# Side-chain swaps in a minibinder against a deazaflavin-dependent oxidoreductase

The target is a nitroreductase family deazaflavin-dependent oxidoreductase from a Deltaproteobacteria bacterium.

Target sequence: MAKWRNVTRIHRAVYRLSGGRLGARLAGIPMLLLSTVGRKSGLRRTVPLAYLADGDDFVVVASNGGQEVDPAWWRNLQQDPQAQVQVGAQTLQAKARLASPAERARLWPLLTQANPAWAAYEKNTKRPIPVVVLGRTA

Starting binder: MTPREILARLKERRFEREYPGADPRTREIFEDLKQEILNQFPNLTDPRKREEAIEFLMKVFKKTLEERQ

Structure prediction before any mutation:
Amino acid sequence: MAKWRNVTRIHRAVYRLSGGRLGARLAGIPMLLLSTVGRKSGLRRTVPLAYLADGDDFVVVASNGGQEVDPAWWRNLQQDPQAQVQVGAQTLQAKARLASPAERARLWPLLTQANPAWAAYEKNTKRPIPVVVLGRTA
Amino acid sequence: MTPREILARLKERRFEREYPGADPRTREIFEDLKQEILNQFPNLTDPRKREEAIEFLMKVFKKTLEERQ
């Protein structure tokens, strides 16, 4: 069972940011904030994403609502895989990568169990929906 | 209208009420956040869950604005 490095011990000092509940749950699903560098602008973009914890990694789904093009945040990460992730009160640096085929086979059932909308999108789109692993760097 | 379209309109109405005359950059930030939440929860029909999603959007949006200075 994977464990967050020292997260529980520092929660008191920093988890009560303004708003306090950013990266909490929405409709029962855990959420994070992902910040990426825009491909054309160079400016940071921040989006909230549902995620699954997988050991020390965060797993997100580039469904783009079932559209046949990737979401901007995934296209940004393909240009520059460095990302900032906020989960609860904690802000982390991460590097994005596409899940390997073996990882995807393992993760997809867990992801669609957590959010059935993703299964519906897969059925109704020709685009392979990317499963993206956000690995903590430092 | 679909549930997604209804929620999108409710989010837009909330934004226009709280941020009238927002500049284009502020609107772009809101639009990005609005679309991503709609993509994650395309089928919300329960009014309480819709309000929850709108409140979540506005909290994330406010924090995003504050951090950008």

Every structure and effect described here comes from a computational prediction, and none has been measured.

1. The first mutant makes two swaps in the binder, Phe41 to Tyr and Glu67 to Leu. Phe41, in the loop between helices 2 and 3, nestles against the target's Leu26, Ala27, Ile29 and Met31, while Glu67 in helix 3 only grazes target Gln86. Predicted affinity is far lower, and the starting binder remains the working design. No reliable binding arrangement emerges. A hydroxyl may be hard to bury in that nonpolar patch, although either swap could be responsible.

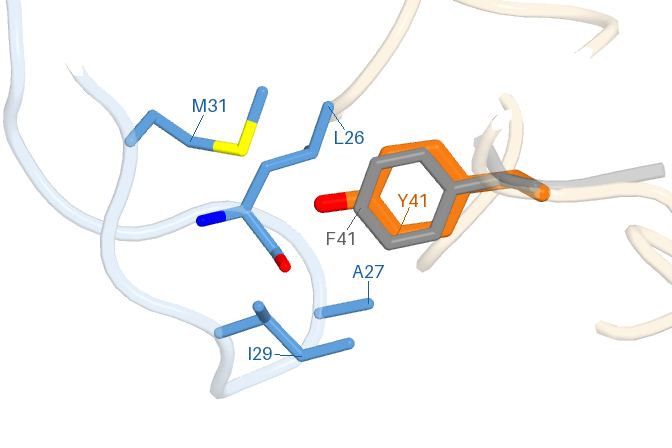
Phe41 to Tyr, overlaid on the earlier complex near target Leu26, Ala27, Ile29 and Met31, with the old side chain gray, the new one orange and target residues blue. Throughout, dashed lines are the polar contacts of just the one model drawn; the discussion ignores those that don't recur across predictions.

2. Binder Ala53 to Met lengthens a helix 3 side chain that rests on target Leu26. The swap is expected to reduce affinity greatly and is dropped. The model cannot place this mutant with any certainty. Since alanine already reaches Leu26, there is probably too little room for methionine.

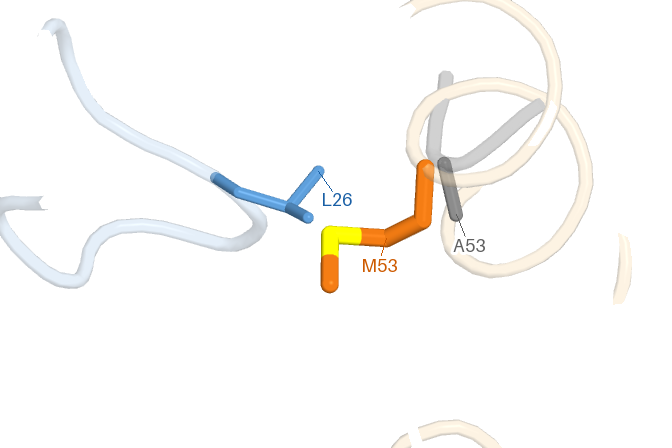
Ala53 to Met, overlaid on the earlier complex beside target Leu26.

3. Pro42 to Lys alters the binder's loop where it meets target Ala117. Predicted affinity is much lower, so proline stays. With no dependable complex to inspect, the reason is an inference: proline restricts the backbone and offers a compact nonpolar surface, and a flexible, charged lysine gives up both.

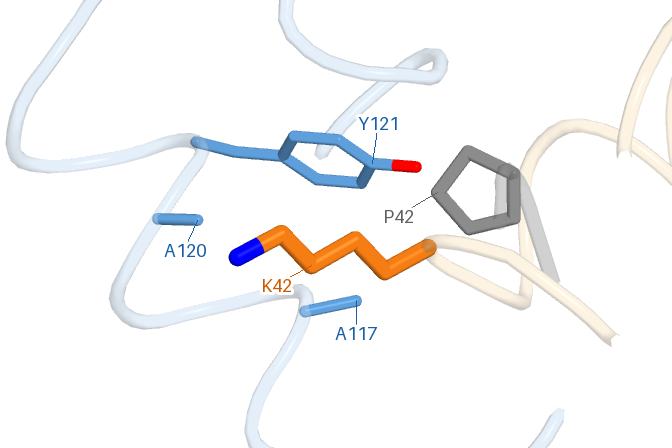
Pro42 to Lys, with target Ala117, Ala120 and Tyr121.

4. Next comes Gln40 to Arg in binder helix 2. The glutamine lies against target Leu49 and hydrogen-bonds to the backbone of target Ala50, with a further backbone hydrogen bond linking it to target Asn115. Arginine is expected to reduce affinity sharply and is not kept. Its binding geometry is unresolved. A glutamine amide can both donate and accept hydrogen bonds, whereas the longer arginine side chain only donates, which may suit this stretch of backbone poorly.

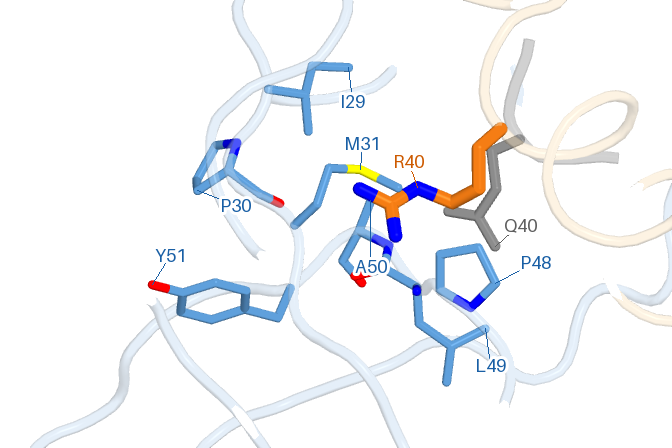
Gln40 to Arg, overlaid on the earlier complex near target Pro48, Leu49 and Ala50.

5. Arg68 to Glu reverses a charge at the end of binder helix 3, where the arginine hydrogen-bonds to the backbone of target Arg44. Predicted affinity is far lower, and the working design is unchanged. The mutant yields no trustworthy complex. Glutamate cannot donate a hydrogen bond to a backbone carbonyl, so it may remove a link that matters in this version of the binder.

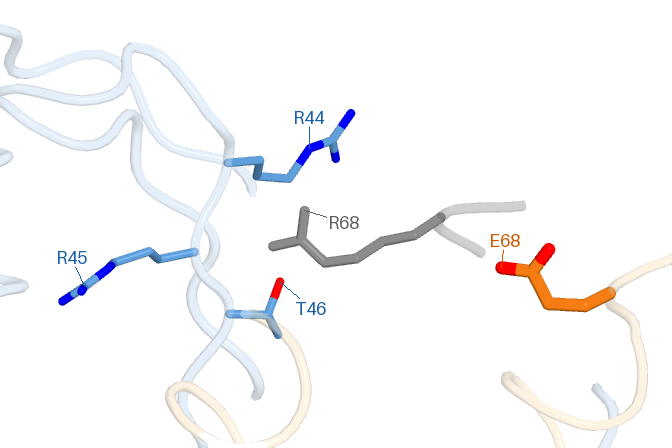
Arg68 to Glu, overlaid on the earlier complex near target Arg44, Arg45 and Thr46.

6. This mutant pairs Glu51 to Asp with Lys63 to Arg, both in binder helix 3. Glu51 has no lasting contact with the target, and Lys63 brushes target Leu22 and Gln86. The pair is expected to enhance affinity, and the mutant becomes the working design. Arg63 lies against target Leu33 and hydrogen-bonds to Gln86, while Asp51 stays out of contact. Elsewhere, binder Gln40 gains packing with target Ala50, binder Glu52 loses it with target Leu26, and binder Arg25 approaches the like-charged target Arg45. The new arginine contacts could help, but neither swap is tested alone.

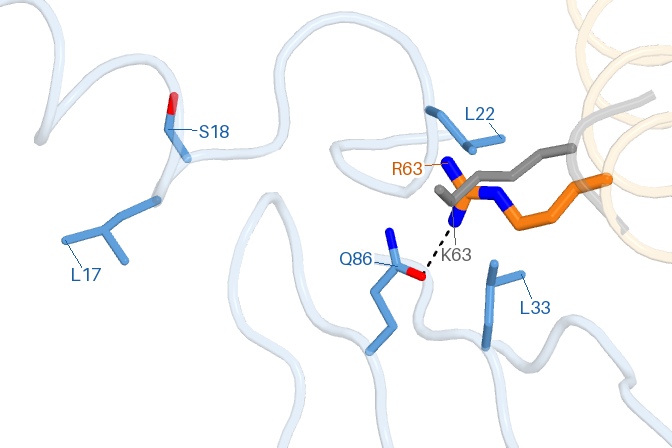
Lys63 to Arg, with target Leu22, Leu33 and Gln86.

7. Binder Arg25 to Glu is combined with Phe41 to Thr. Arg25, in helix 2, is near target Arg45, and Phe41 covers the target patch from Leu26 to Met31. Predicted affinity is lower, and both swaps are discarded. Glu25 forms no stable pairing with Arg45, and Thr41 touches only Leu26. The salt bridge from binder Asp32 to Arg45 also disappears, as does binder Ala53's contact with Leu26. Any relief of charge repulsion seems outweighed by these losses.

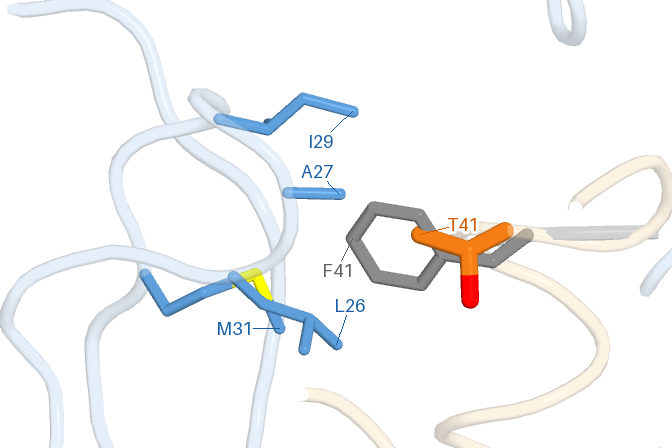
Phe41 to Thr, with target Leu26, Ala27, Ile29 and Met31.

8. Phe41 to Ile, on its own, puts a branched aliphatic side chain where the binder's ring meets target Leu26, Ala27, Ile29 and Met31. A large reduction in affinity is expected, so Phe41 is retained. The model settles on no clear complex. Being hydrophobic is apparently not enough here, and the patch probably needs the reach and flat face of the ring.

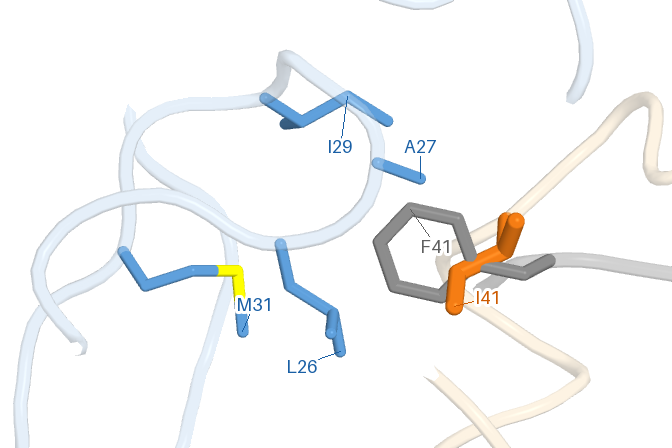
Phe41 to Ile, with target Leu26, Ala27, Ile29 and Met31.

9. The binder's swaps here are Glu36 to Phe and Leu44 to Ile. Glu36, in helix 2, sits against target Pro48 and Leu49, and Leu44, in the loop, just reaches target Ala27. Predicted affinity is much lower, and neither is carried forward. No convincing arrangement is found. A rigid ring might crowd the target strand, or isoleucine's branching might disturb the loop, and this mutant cannot distinguish the two.

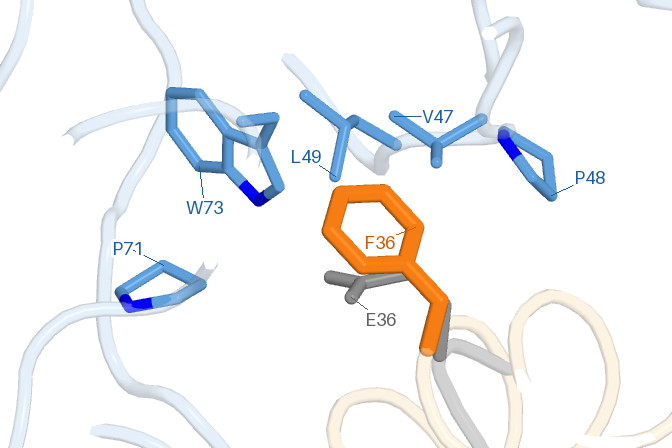
Glu36 to Phe, overlaid on the earlier complex near target Val47, Pro48, Leu49 and Trp73.

10. Leu33 to Gln makes a position in binder helix 2 polar. The leucine only skims target Thr46, Val47 and Pro48. This swap is expected to enhance affinity greatly, and it joins the working design. Gln33 hydrogen-bonds to the backbone of Thr46 and rests on Pro48. Binder Glu36 trades packing on target Leu49 for Val47, and binder Glu52 returns to target Leu26. Binder Arg25 is no longer close to target Arg45, while binder Gln40 loses its packing on target Ala50. The likely lesson is that a strand's exposed backbone is better served by an amide than by a loosely fitting hydrocarbon.

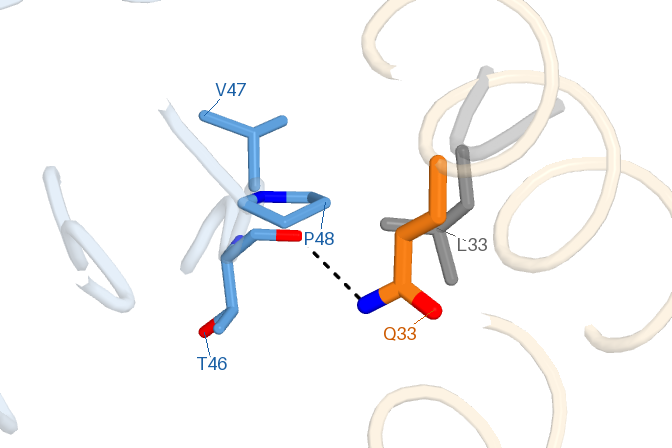
Leu33 to Gln, with target Thr46, Val47 and Pro48.

11. Lys11 to Met, in binder helix 1, accompanies a repeat of Arg68 to Glu. In the current working design, neither old residue holds a contact with the target. Predicted affinity is higher, and both swaps are adopted. Neither new residue engages the target either, so contacts do not explain the gain. Compare mutant 5, where Arg68 had a hydrogen bond to lose: a swap's effect can depend on the sequence around it.

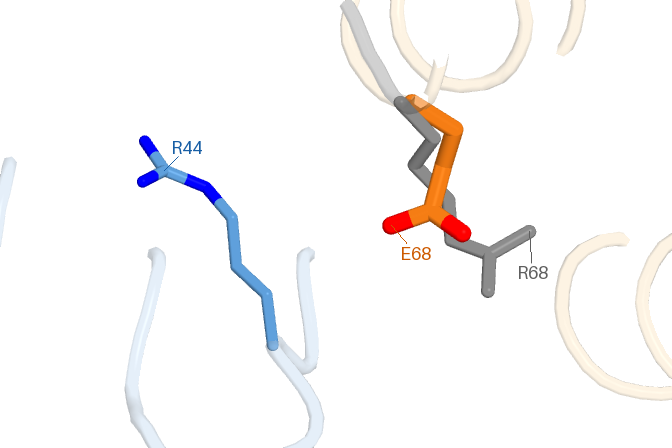
Arg68 to Glu, with target Arg44.

12. Binder Glu36 to Ala comes with Glu52 to Tyr. Glu36 touches target Val47 and hydrogen-bonds to Trp73, while Glu52, in helix 3, touches target Leu26 and hydrogen-bonds to the backbone of Ala27. Predicted affinity is essentially unchanged, and the working design stands. Ala36 loses the hydrogen bond but contacts Val47 and Pro48. Tyr52 lies against target Val14 and Leu26 and bonds to the backbone of target Arg25. Both swaps may be tolerated, or a gain at one may offset a loss at the other.

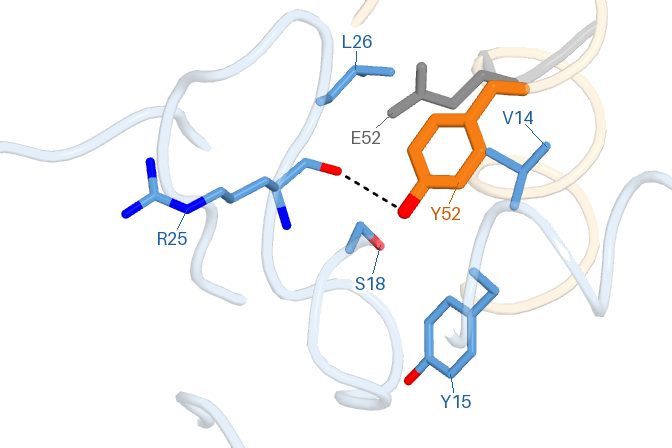
Glu52 to Tyr, with the earlier binder overlaid on the new complex near target Val14, Arg25 and Leu26.

13. Glu36 to Asp and Pro42 to Gly shrink two binder residues, the first touching target Val47 and Trp73, the second target Ala117. Together they are expected to reduce affinity substantially and are rejected. Asp36 keeps Val47 but misses the Trp73 hydrogen bond, Gly42 leaves the target, and binder Gln40 loses its backbone bond to target Asn115. New contacts from binder Asn39 to target Asn64 and binder Val60 to target Pro48 do not appear to compensate. Given mutants 3 and 12, a loosened loop is the likelier cause, though aspartate may contribute.

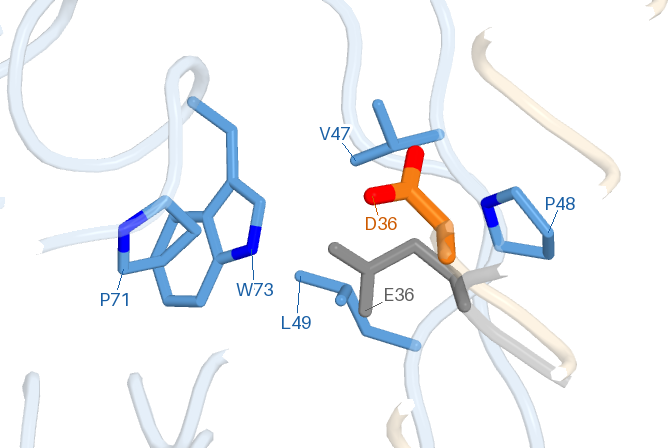
Glu36 to Asp, with target Val47, Pro48, Leu49 and Trp73.

14. Glu28 to Tyr changes a residue of binder helix 2 that has no regular partner on the target. Affinity is expected to stay about the same, and the swap is not taken up. Tyr28 does hydrogen-bond to target Arg45, but such a bond probably adds little if it merely replaces one to water.

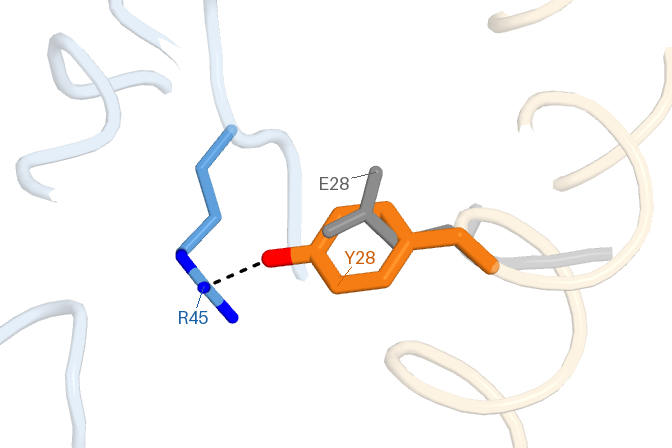
Glu28 to Tyr, with target Arg45.

15. In binder helix 3, Lys59 to His replaces another residue without a persistent target contact. Predicted affinity hardly moves, so lysine remains. His59 comes to rest on target Leu22, a contact that may be too peripheral to matter.

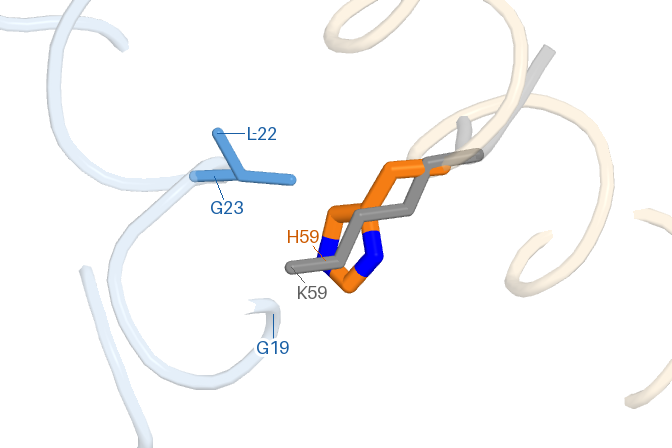
Lys59 to His, with target Gly19, Leu22 and Gly23.

16. Phe41 to Ile returns, now with Ala53 to Asp. Both old binder residues touch target Leu26, and Phe41 also covers Ala27, Ile29 and Met31. Predicted affinity is lower, and the mutant is set aside. Ile41 keeps only Leu26, which Asp53 scarcely reaches. Binder Pro42 shifts from target Ala117 to Ala27 and Ile29, and binder Gln40 loses its bond to the target's Pro48 backbone and its packing on Leu49. The loop seems to slide toward the space the ring vacates, and a charge beside Leu26 may add to the cost.

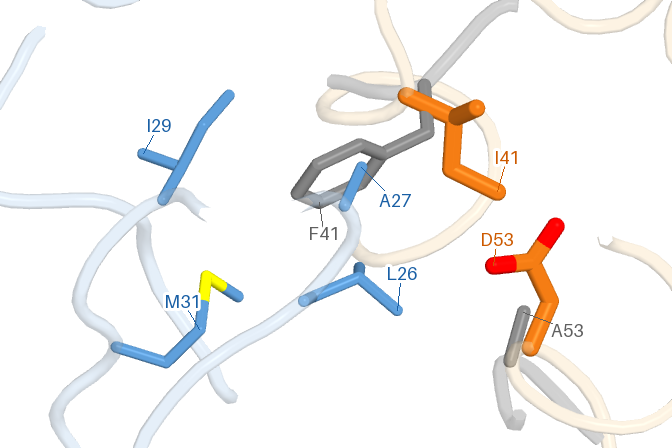
Phe41 to Ile and Ala53 to Asp, with target Leu26, Ala27, Ile29 and Met31.

17. Thr26 to Ala, in binder helix 2, is paired with Arg63 to Lys. Thr26 makes no consistent target contact, and Arg63 now only brushes target Leu33, Gln86 and Gly88. No appreciable change in affinity is expected, and the working design is retained. Ala26 stays out of contact, while Lys63 lies against Leu33 and hydrogen-bonds to Gln86, as arginine did in mutant 6. Either long, basic side chain seems able to serve here.

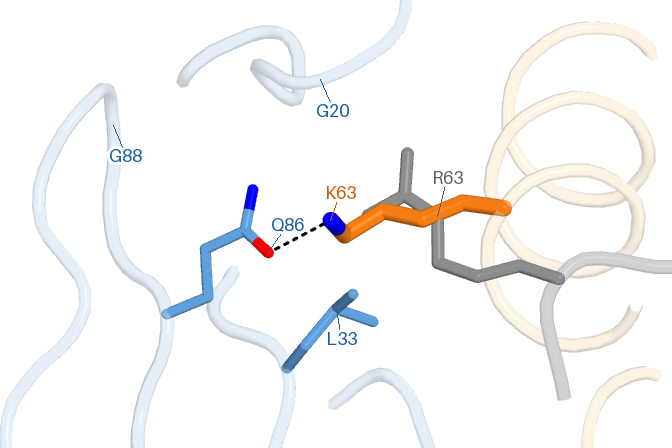
Arg63 to Lys, with target Leu33, Gln86 and Gly88.

The best design overall is mutant 11, which carries Lys11 to Met, Leu33 to Gln, Glu51 to Asp, Lys63 to Arg and Arg68 to Glu. Its modelled interface is confident, and its predicted affinity is far higher than that of the starting binder.

Final binder: MTPREILARLMERRFEREYPGADPRTREIFEDQKQEILNQFPNLTDPRKRDEAIEFLMKVFKRTLEEEQ

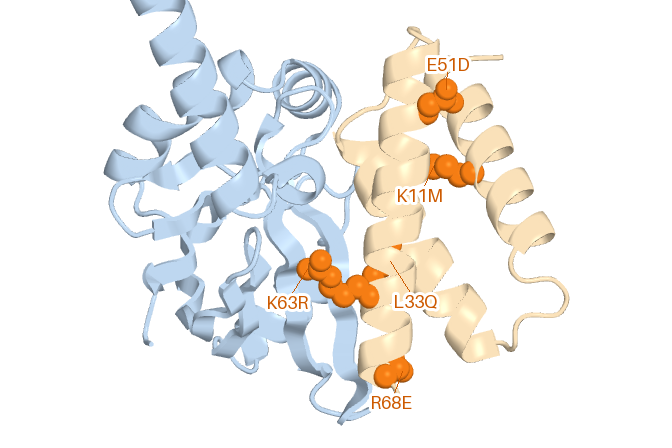
The final complex, with the target pale blue, the binder pale orange and the side chains that differ from the start as orange spheres.

The predictions favor a binder that meets the target's Thr46 to Ala50 strand with polar side chains. Glutamine at binder position 33 gives the clearest single improvement, and Gln40 bonds to the same strand's backbone farther along. Nearby, binder Asp32 forms a salt bridge with target Arg45, and binder Glu36 bonds to target Trp73, although that bond can be given up in at least one combination.

On the target's nonpolar patch around Leu26, Ala27, Ile29 and Met31, the predictions favor phenylalanine at binder position 41 and a small alanine at 53, with proline at 42 holding the loop against target Ala117. Binder Ile37, Phe56 and Val60 add nonpolar packing but are never varied.

The swaps to avoid, by these predictions, are a smaller side chain at 41, methionine at 53, arginine at 40 and loss of the proline at 42. Extra contacts from binder positions 28 and 59 bring no evident predicted benefit, and position 63 appears to accept either lysine or arginine.